Client: My target is a NIPSNAP protein from Micromonosporaceae: MIAEFRTYRCAAADLDRLAARLHAAAVPVLTDLGAEVLGPWNRIRPEGGELRYVVHWRDAAHQEQGWLEFARDRRWIEARRSPIAITIDRDVWSV

My starting nanobody is: EVQLVESGGGLVQPGGSLRLSCAASGGTISDFPVGWFRQAPGKEREFVAAIVARSGNTAYADSVKGRFTISADNSKNTAYLQMNSLKPEDTAVYYCAKLNGDYYDDWGQGTLVTVSS

The predicted pose of the binder on its target:
């Protein structure tokens, strides 16, 4: 089991749209690929909006193939029509 | 920071072939997945193909399967898109990008492919 922690930072004004897009599009795609998604959770900081979620993968091969298949899924491609400027931290743990 | 430079676009007749290159600097091609995307006039950018150079794993859009082949050459720090049996609907600006899960960044400038008789 692998836990992938993803933390996104954006302008505070974009946080609700980012959270909604991840919940409506990214989470369903990841779930259909056999991942388990925890979150997303978000908050407002003095520096801006912050969002975090965790993806559980069976192993490293599942994670690698999952993100490749994610990239070609039309649901996420269409959800990104209105881009949001973000920075991402990711961290991967064995569980 | 990784920088990606696309090259190899041009004018080609239907049924022809082209090979696009995505040369990386400031990073190692085997450390991240690389994706090719394209954008035709008046359309949204769409996924074409992706590769993880370290493992050789690939993914393709259904519209290009069997005609396009993505590959990587670690010694040249470059990903390639071999495009065969080209059709007019393949006409687009082709972009490569570094993939980071659900986010795609470090885009190249794009290279124009025109398929016309």
């Amino acid at each position: 089991m692998i836990a992938e922690f993803r933390t996104y930072r954006c302008a505070a004004a974009d946080l609700d749209r980012l959270a909604a897009r991840l919940h409506a599009a990214a989470v369903p795609v990841l779930t259909d690929l056999g991942a388990e998604v925890l979150g997303p959770w978000n908050r407002i900081r003095p520096e801006g909006g912050e969002l975090r979620y965790v993806v559980h993968w069976r192993d490293a091969a599942h994670q690698e193939q999952g993100w490749l298949e994610f990239a070609r899924d039309r649901r996420w491609i269409e959800a990104r029509r209105s881009p949001i400027a973000i920075t991402i931290d990711r961290d991967v743990w064995s569980v | 920071e990784v920088q990606l430079v696309e090259s190899g676009g041009g004018l080609v007749q239907p049924g022809g072939s082209l090979r696009l290159s995505c040369a990386a600097s400031g990073g190692t091609i085997s450390d991240f997945p690389v994706g090719w995307f394209r954008q035709a006039p008046g359309k949204e950018r769409e996924f074409v193909a992706a590769i993880v150079a370290r493992s050789g794993n690939t993914a393709y859009a259904d519209s290009v399967k069997g005609r396009f082949t993505i590959s990587a050459d670690n010694s040249k720090n470059t990903a390639y898109l071999q495009m065969n049996s080209l059709k007019p609907e393949d006409t687009a600006v082709y972009y490569c990008a570094k993939l980071n899960g659900d986010y795609y960044d470090d885009w190249g400038q794009g290279t124009l492919v025109t398929v016309s008789s």

Where does it sit?

Consultant: Across target helices running from Glu64 to Arg81, with CDR3 reaching the strands that carry target Arg6, Tyr8 and Ile88. Numbering is sequential along each chain, with no antibody scheme. Every structure and binding effect here is a computed prediction, and none is measured.

Client: Each round mutates the best design so far, the template. What does N100D do?

Consultant: It ranks about the same, so the template stays. Binder Asp100 keeps the backbone hydrogen bond to target Arg6 and adds salt bridges to target Arg6 and Arg90. The contacts don't explain why this brings no benefit.

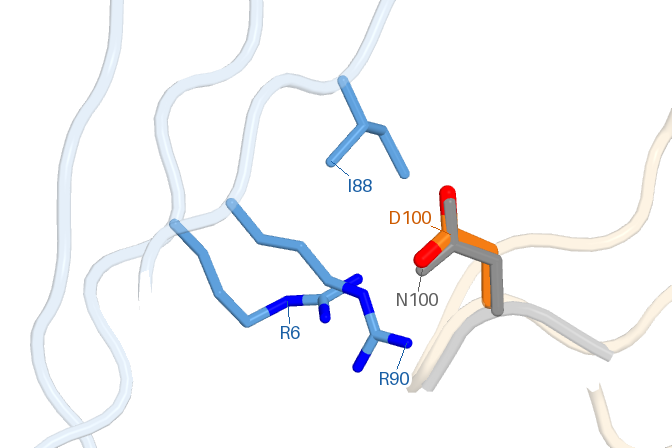
N100D, old side chain gray and new orange, with target Arg6, Ile88 and Arg90 in blue. These views use one predicted model apiece and draw its polar contacts as dashes; the discussion ignores those that don't recur across predictions.

Client: And V52I, in CDR2?

Consultant: That ranks worse. Isoleucine lies against target Glu64 and Leu68 just as valine does, so there may be little room for the extra carbon.

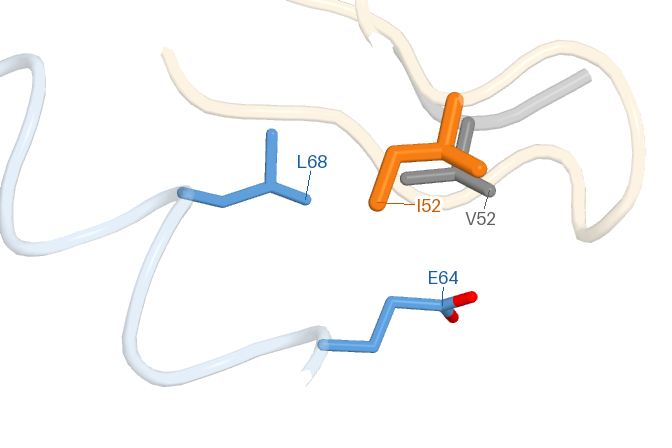
V52I beside target Glu64 and Leu68.

Client: What about Y103E, in CDR3?

Consultant: It is a far poorer predicted binder. Tyrosine rests on target Ile86 and Ile88, whereas glutamate pairs with target Arg80. That salt bridge apparently cannot make up for leaving the hydrophobic patch.

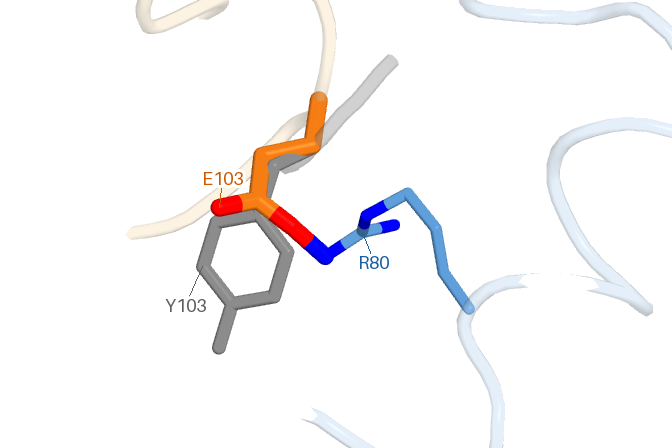
Y103E near target Arg80, with the old binder laid onto the new pose.

Client: How does V52A fare?

Consultant: It ranks better and becomes the template. Alanine still touches target Glu64 but releases Leu68, while binder Phe47 reaches target Ile77 and binder Tyr104 hydrogen-bonds to target Trp76. A smaller side chain may let the surrounding interface settle.

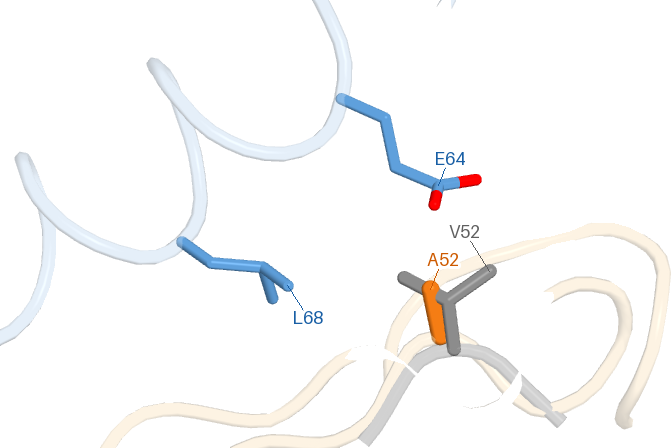
V52A beside target Glu64 and Leu68.

Client: What happens with A50G/D102S?

Consultant: The pair is expected to reduce affinity sharply. Binder position 50 only grazes target Leu68 either way. Serine at 102 keeps the hydrogen bond to target Tyr8 but loses the salt bridge to target Arg6, and hydrogen bonds elsewhere disappear. The lost charge is a plausible cause, though neither mutation is isolated.

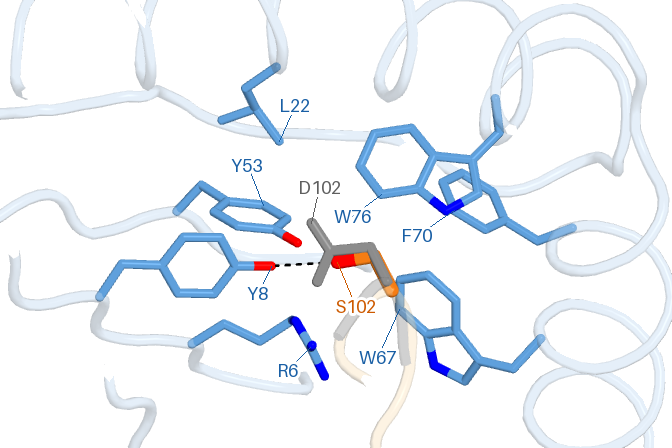
D102S among target Arg6, Tyr8, Trp67, Phe70 and Trp76.

Client: And D102P/Y103D?

Consultant: This is a better predicted binder, and both mutations carry forward. Binder Pro102 nestles against target Arg6, Trp67, Phe70 and Trp76. Binder Asp103 takes over the bonds to target Arg6 and Tyr8, giving up Ile86 but keeping Ile88. The two seem to divide the work, with a nonpolar ring for the aromatics and an acid for the arginine.

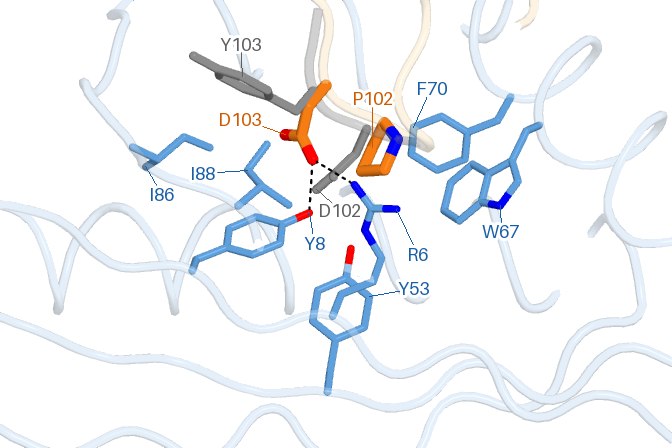
D102P/Y103D with target Arg6, Tyr8, Trp67, Phe70 and Ile88.

Client: What does N100D do on this template?

Consultant: The ranking is essentially unchanged, and the template stands. Aspartate again forms salt bridges with target Arg6 and Arg90. The cost of stripping water from the charges may offset their attraction.

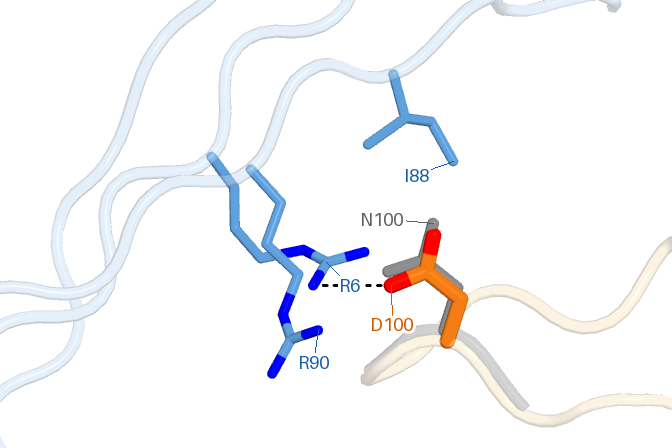
N100D near target Arg6, Ile88 and Arg90.

Client: How about S55H/L99I/N100D?

Consultant: Together they are expected to enhance affinity, giving a new template. In CDR2, His55 keeps serine's hydrogen bond to target Glu64 and also packs against it. Binder Ile99 loses a faint contact with target Ala71, binder Asp100 makes its salt bridges, and binder Pro33 now meets target Leu68. N100D alone is neutral, so the gain probably involves the others, but none can be singled out.

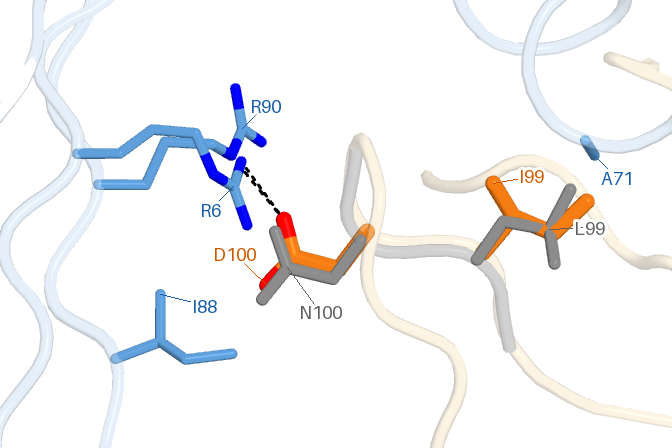
L99I/N100D with target Arg6, Ala71, Ile88 and Arg90.

Client: What comes of A52Y/N57H?

Consultant: It ranks far worse. Binder Ala52 and Asn57 both engage target Glu64 in the template, but the mutant cannot be placed reliably. Crowding by tyrosine is plausible, although histidine may contribute.

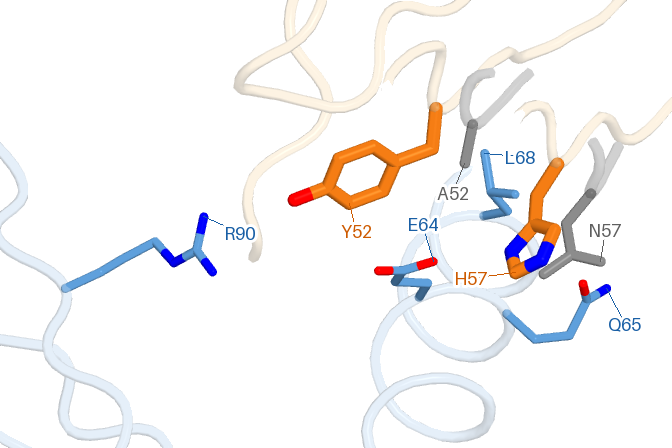
A52Y/N57H with target Glu64, Gln65 and Leu68.

Client: And A52L alone?

Consultant: A far poorer predicted binder, with no dependable pose. Alanine outranks valine, and valine outranks isoleucine, so this reinforces the inference that space beside target Glu64 is tight.

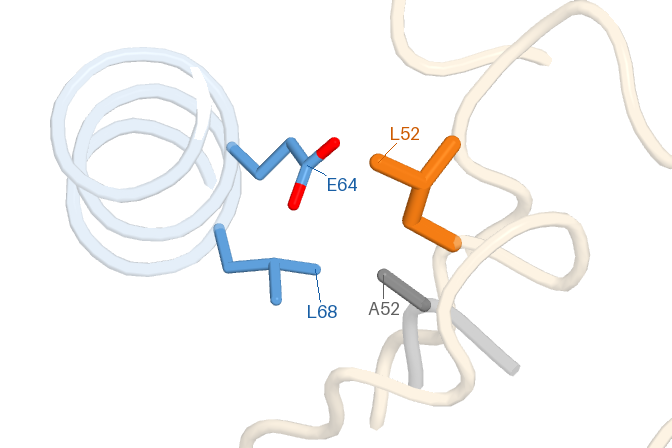
A52L beside target Glu64 and Leu68.

Client: What about P33W/N57I?

Consultant: That is expected to reduce affinity greatly. It replaces the CDR1 proline on target Leu68 with a bulky ring and removes the amide that bonds to target Glu64. The resulting pose is too uncertain to show which matters more.

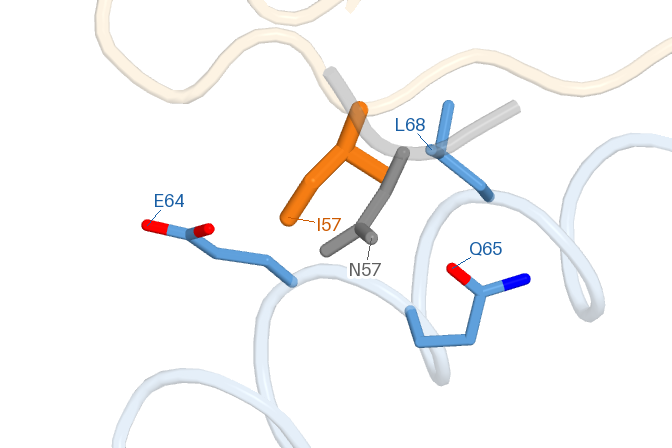
N57I with target Glu64, Gln65 and Leu68.

Client: How does G101P/P102V/Y104F do?

Consultant: It ranks about level, so the template is kept. The pose shifts, however. Binder Pro101 covers target Trp67 and Phe70, and binder Val102 moves from those aromatics to target Tyr8, Leu18, Arg21 and Leu22. Binder Phe104 keeps target Trp76 but trades Ala71 and Arg80 for Arg81. Gains and losses appear to cancel.

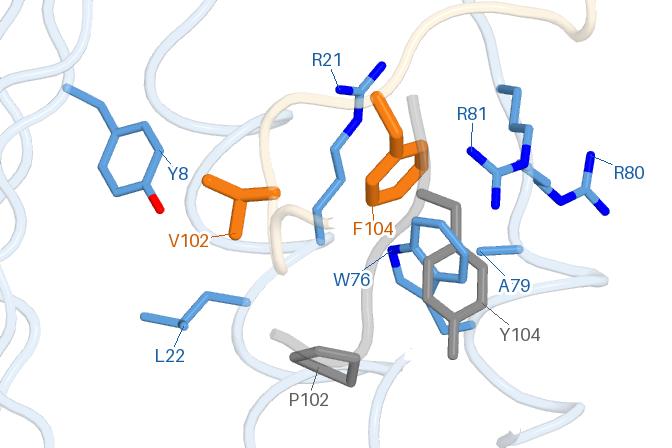
P102V/Y104F near target Tyr8, Arg21, Leu22 and Trp76, with the old binder laid onto the new pose.

Client: And P102S?

Consultant: It ranks far worse. Serine still touches target Trp67, Phe70 and Trp76 and adds hydrogen bonds to Arg6 and Tyr8, while binder Tyr104 loses target Trp76. A small polar group probably fills this aromatic pocket less well than a rigid proline.

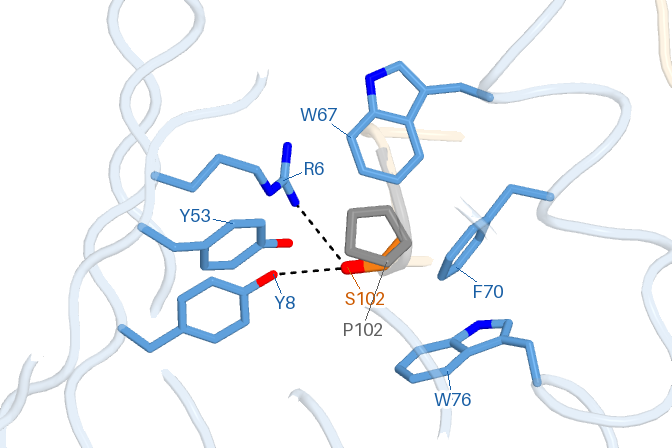
P102S among target Arg6, Tyr8, Trp67, Phe70 and Trp76.

Client: What does D100E/P102D/D103Y give?

Consultant: A poorer predicted binder. Positions 102 and 103 revert to their starting residues, so Asp102 again pairs with target Arg6 and Tyr103 covers target Ile86 and Ile88. Binder Glu100 touches Ile88 but lacks aspartate's salt bridges. Undoing the proline and aspartate pair likely accounts for some of the loss.

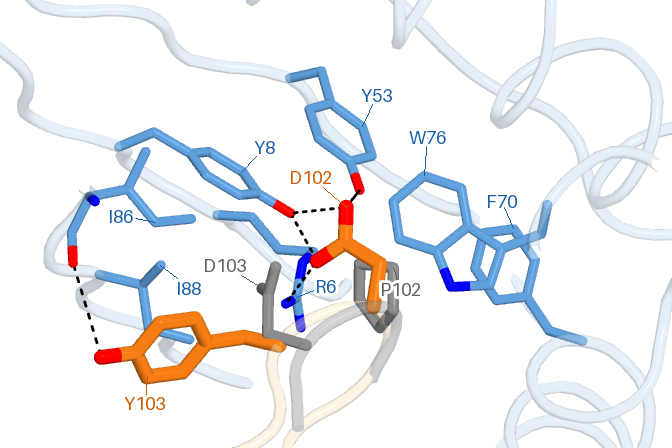
P102D/D103Y with target Arg6, Tyr8, Trp76, Ile86 and Ile88.

Client: How about P33I/G101E?

Consultant: They are expected to reduce affinity steeply. In the template, binder Pro33 rests on target Leu68 and binder Gly101 skims target Arg6 and Trp67. The mutant has no trustworthy pose, so contacts cannot explain the drop.

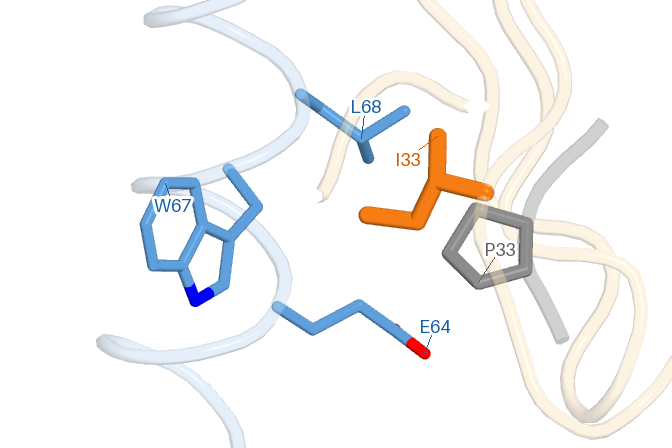
P33I near target Glu64, Trp67 and Leu68.

Client: And Y104F by itself?

Consultant: It ranks far worse. Binder Tyr104 lies against target Ala71, Trp76 and Arg80, and without its hydroxyl the placement becomes uncertain. The template shows no hydrogen bond from that group, so the reason is unclear. Phenylalanine is tolerated earlier, but with two other mutations and a shifted pose.

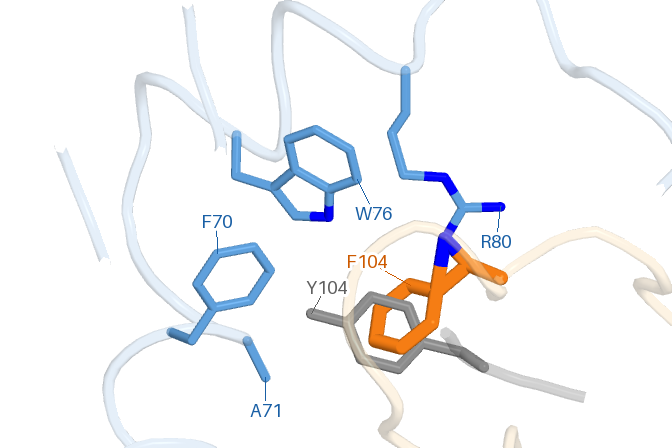
Y104F with target Phe70, Ala71, Trp76 and Arg80.

Client: What happens with T58K/Y104N?

Consultant: That is a much poorer predicted binder. Binder Lys58 lacks threonine's backbone hydrogen bond to target Gln65, and binder Asn104 only brushes target Arg80. Binder Asp103 also leaves target Arg6 and Tyr8 for Arg21. Losing the aromatic ring may unseat CDR3, though either mutation could contribute.

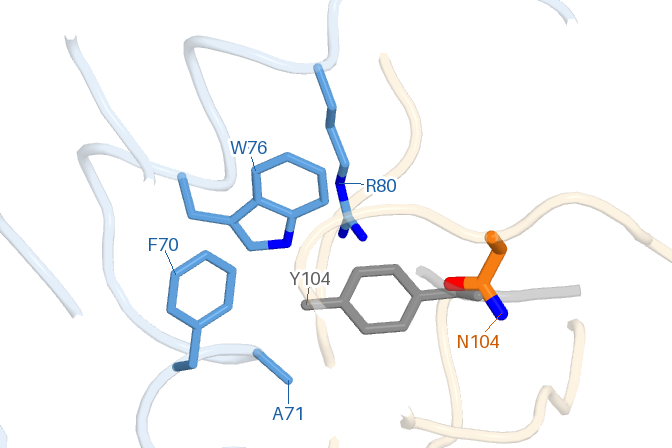
Y104N with target Phe70, Ala71, Trp76 and Arg80.

Client: And P102E?

Consultant: It ranks far worse. Glutamate bonds to target Arg6, Tyr8 and Tyr53 but loses Trp67, while binder Asp103 loses its own bonds to Arg6 and Tyr8. The neighbouring acids seem to compete for the same partners.

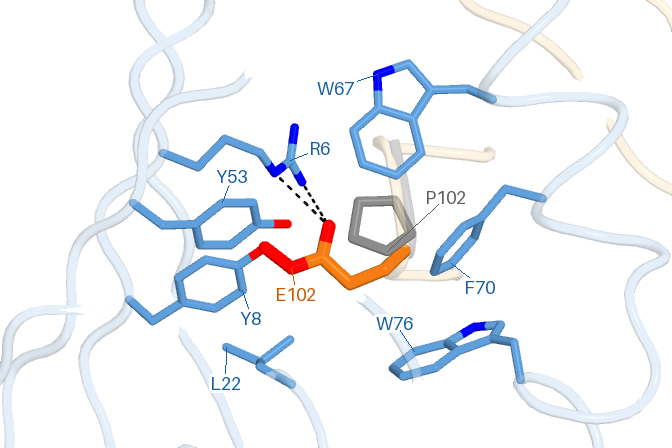
P102E among target Arg6, Tyr8, Tyr53, Phe70 and Trp76.

Client: Which design is best overall?

Consultant: The template from round eight, V52A/S55H/L99I/N100D/D102P/Y103D, which ranks far better than the start and has a confidently predicted interface: EVQLVESGGGLVQPGGSLRLSCAASGGTISDFPVGWFRQAPGKEREFVAAIAARHGNTAYADSVKGRFTISADNSKNTAYLQMNSLKPEDTAVYYCAKIDGPDYDDWGQGTLVTVSS

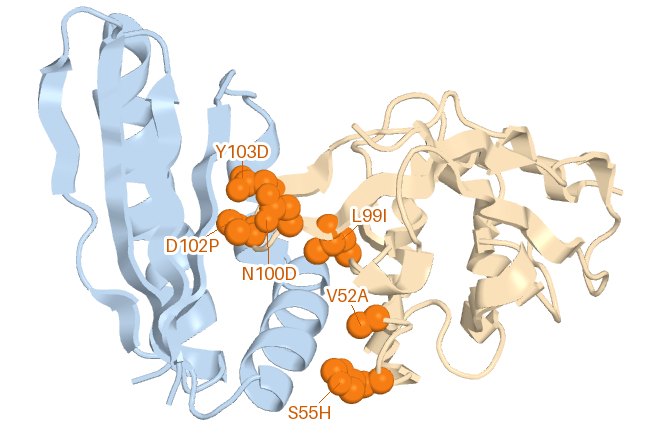
The final complex, target pale blue and binder pale orange, with side chains that differ from the start as orange spheres.

Client: So what does this target want from a binder?

Consultant: In CDR3, the predictions favor proline at 102 against target Trp67, Phe70 and Trp76, paired with aspartate at 103 for target Arg6 and Tyr8. They also favor tyrosine at 104, across target Ala71, Trp76 and Arg80.

In CDR2, they favor a small alanine at 52, and the best design surrounds target Glu64 with hydrogen bonds from His55 and Asn57. Binder Pro33 and Ala59 cover target Leu68. Framework Glu44 pairs with target Arg81, and framework Phe47 and Asp62 engage target Arg72, though no round varies those three.

The predictions argue against bulk at 52, serine or a competing acid at 102, and replacing Tyr104 in this pose. An added salt bridge is no guarantee on this arginine-rich surface: it can be neutral, and it accompanies large predicted losses where existing packing or bonds are displaced.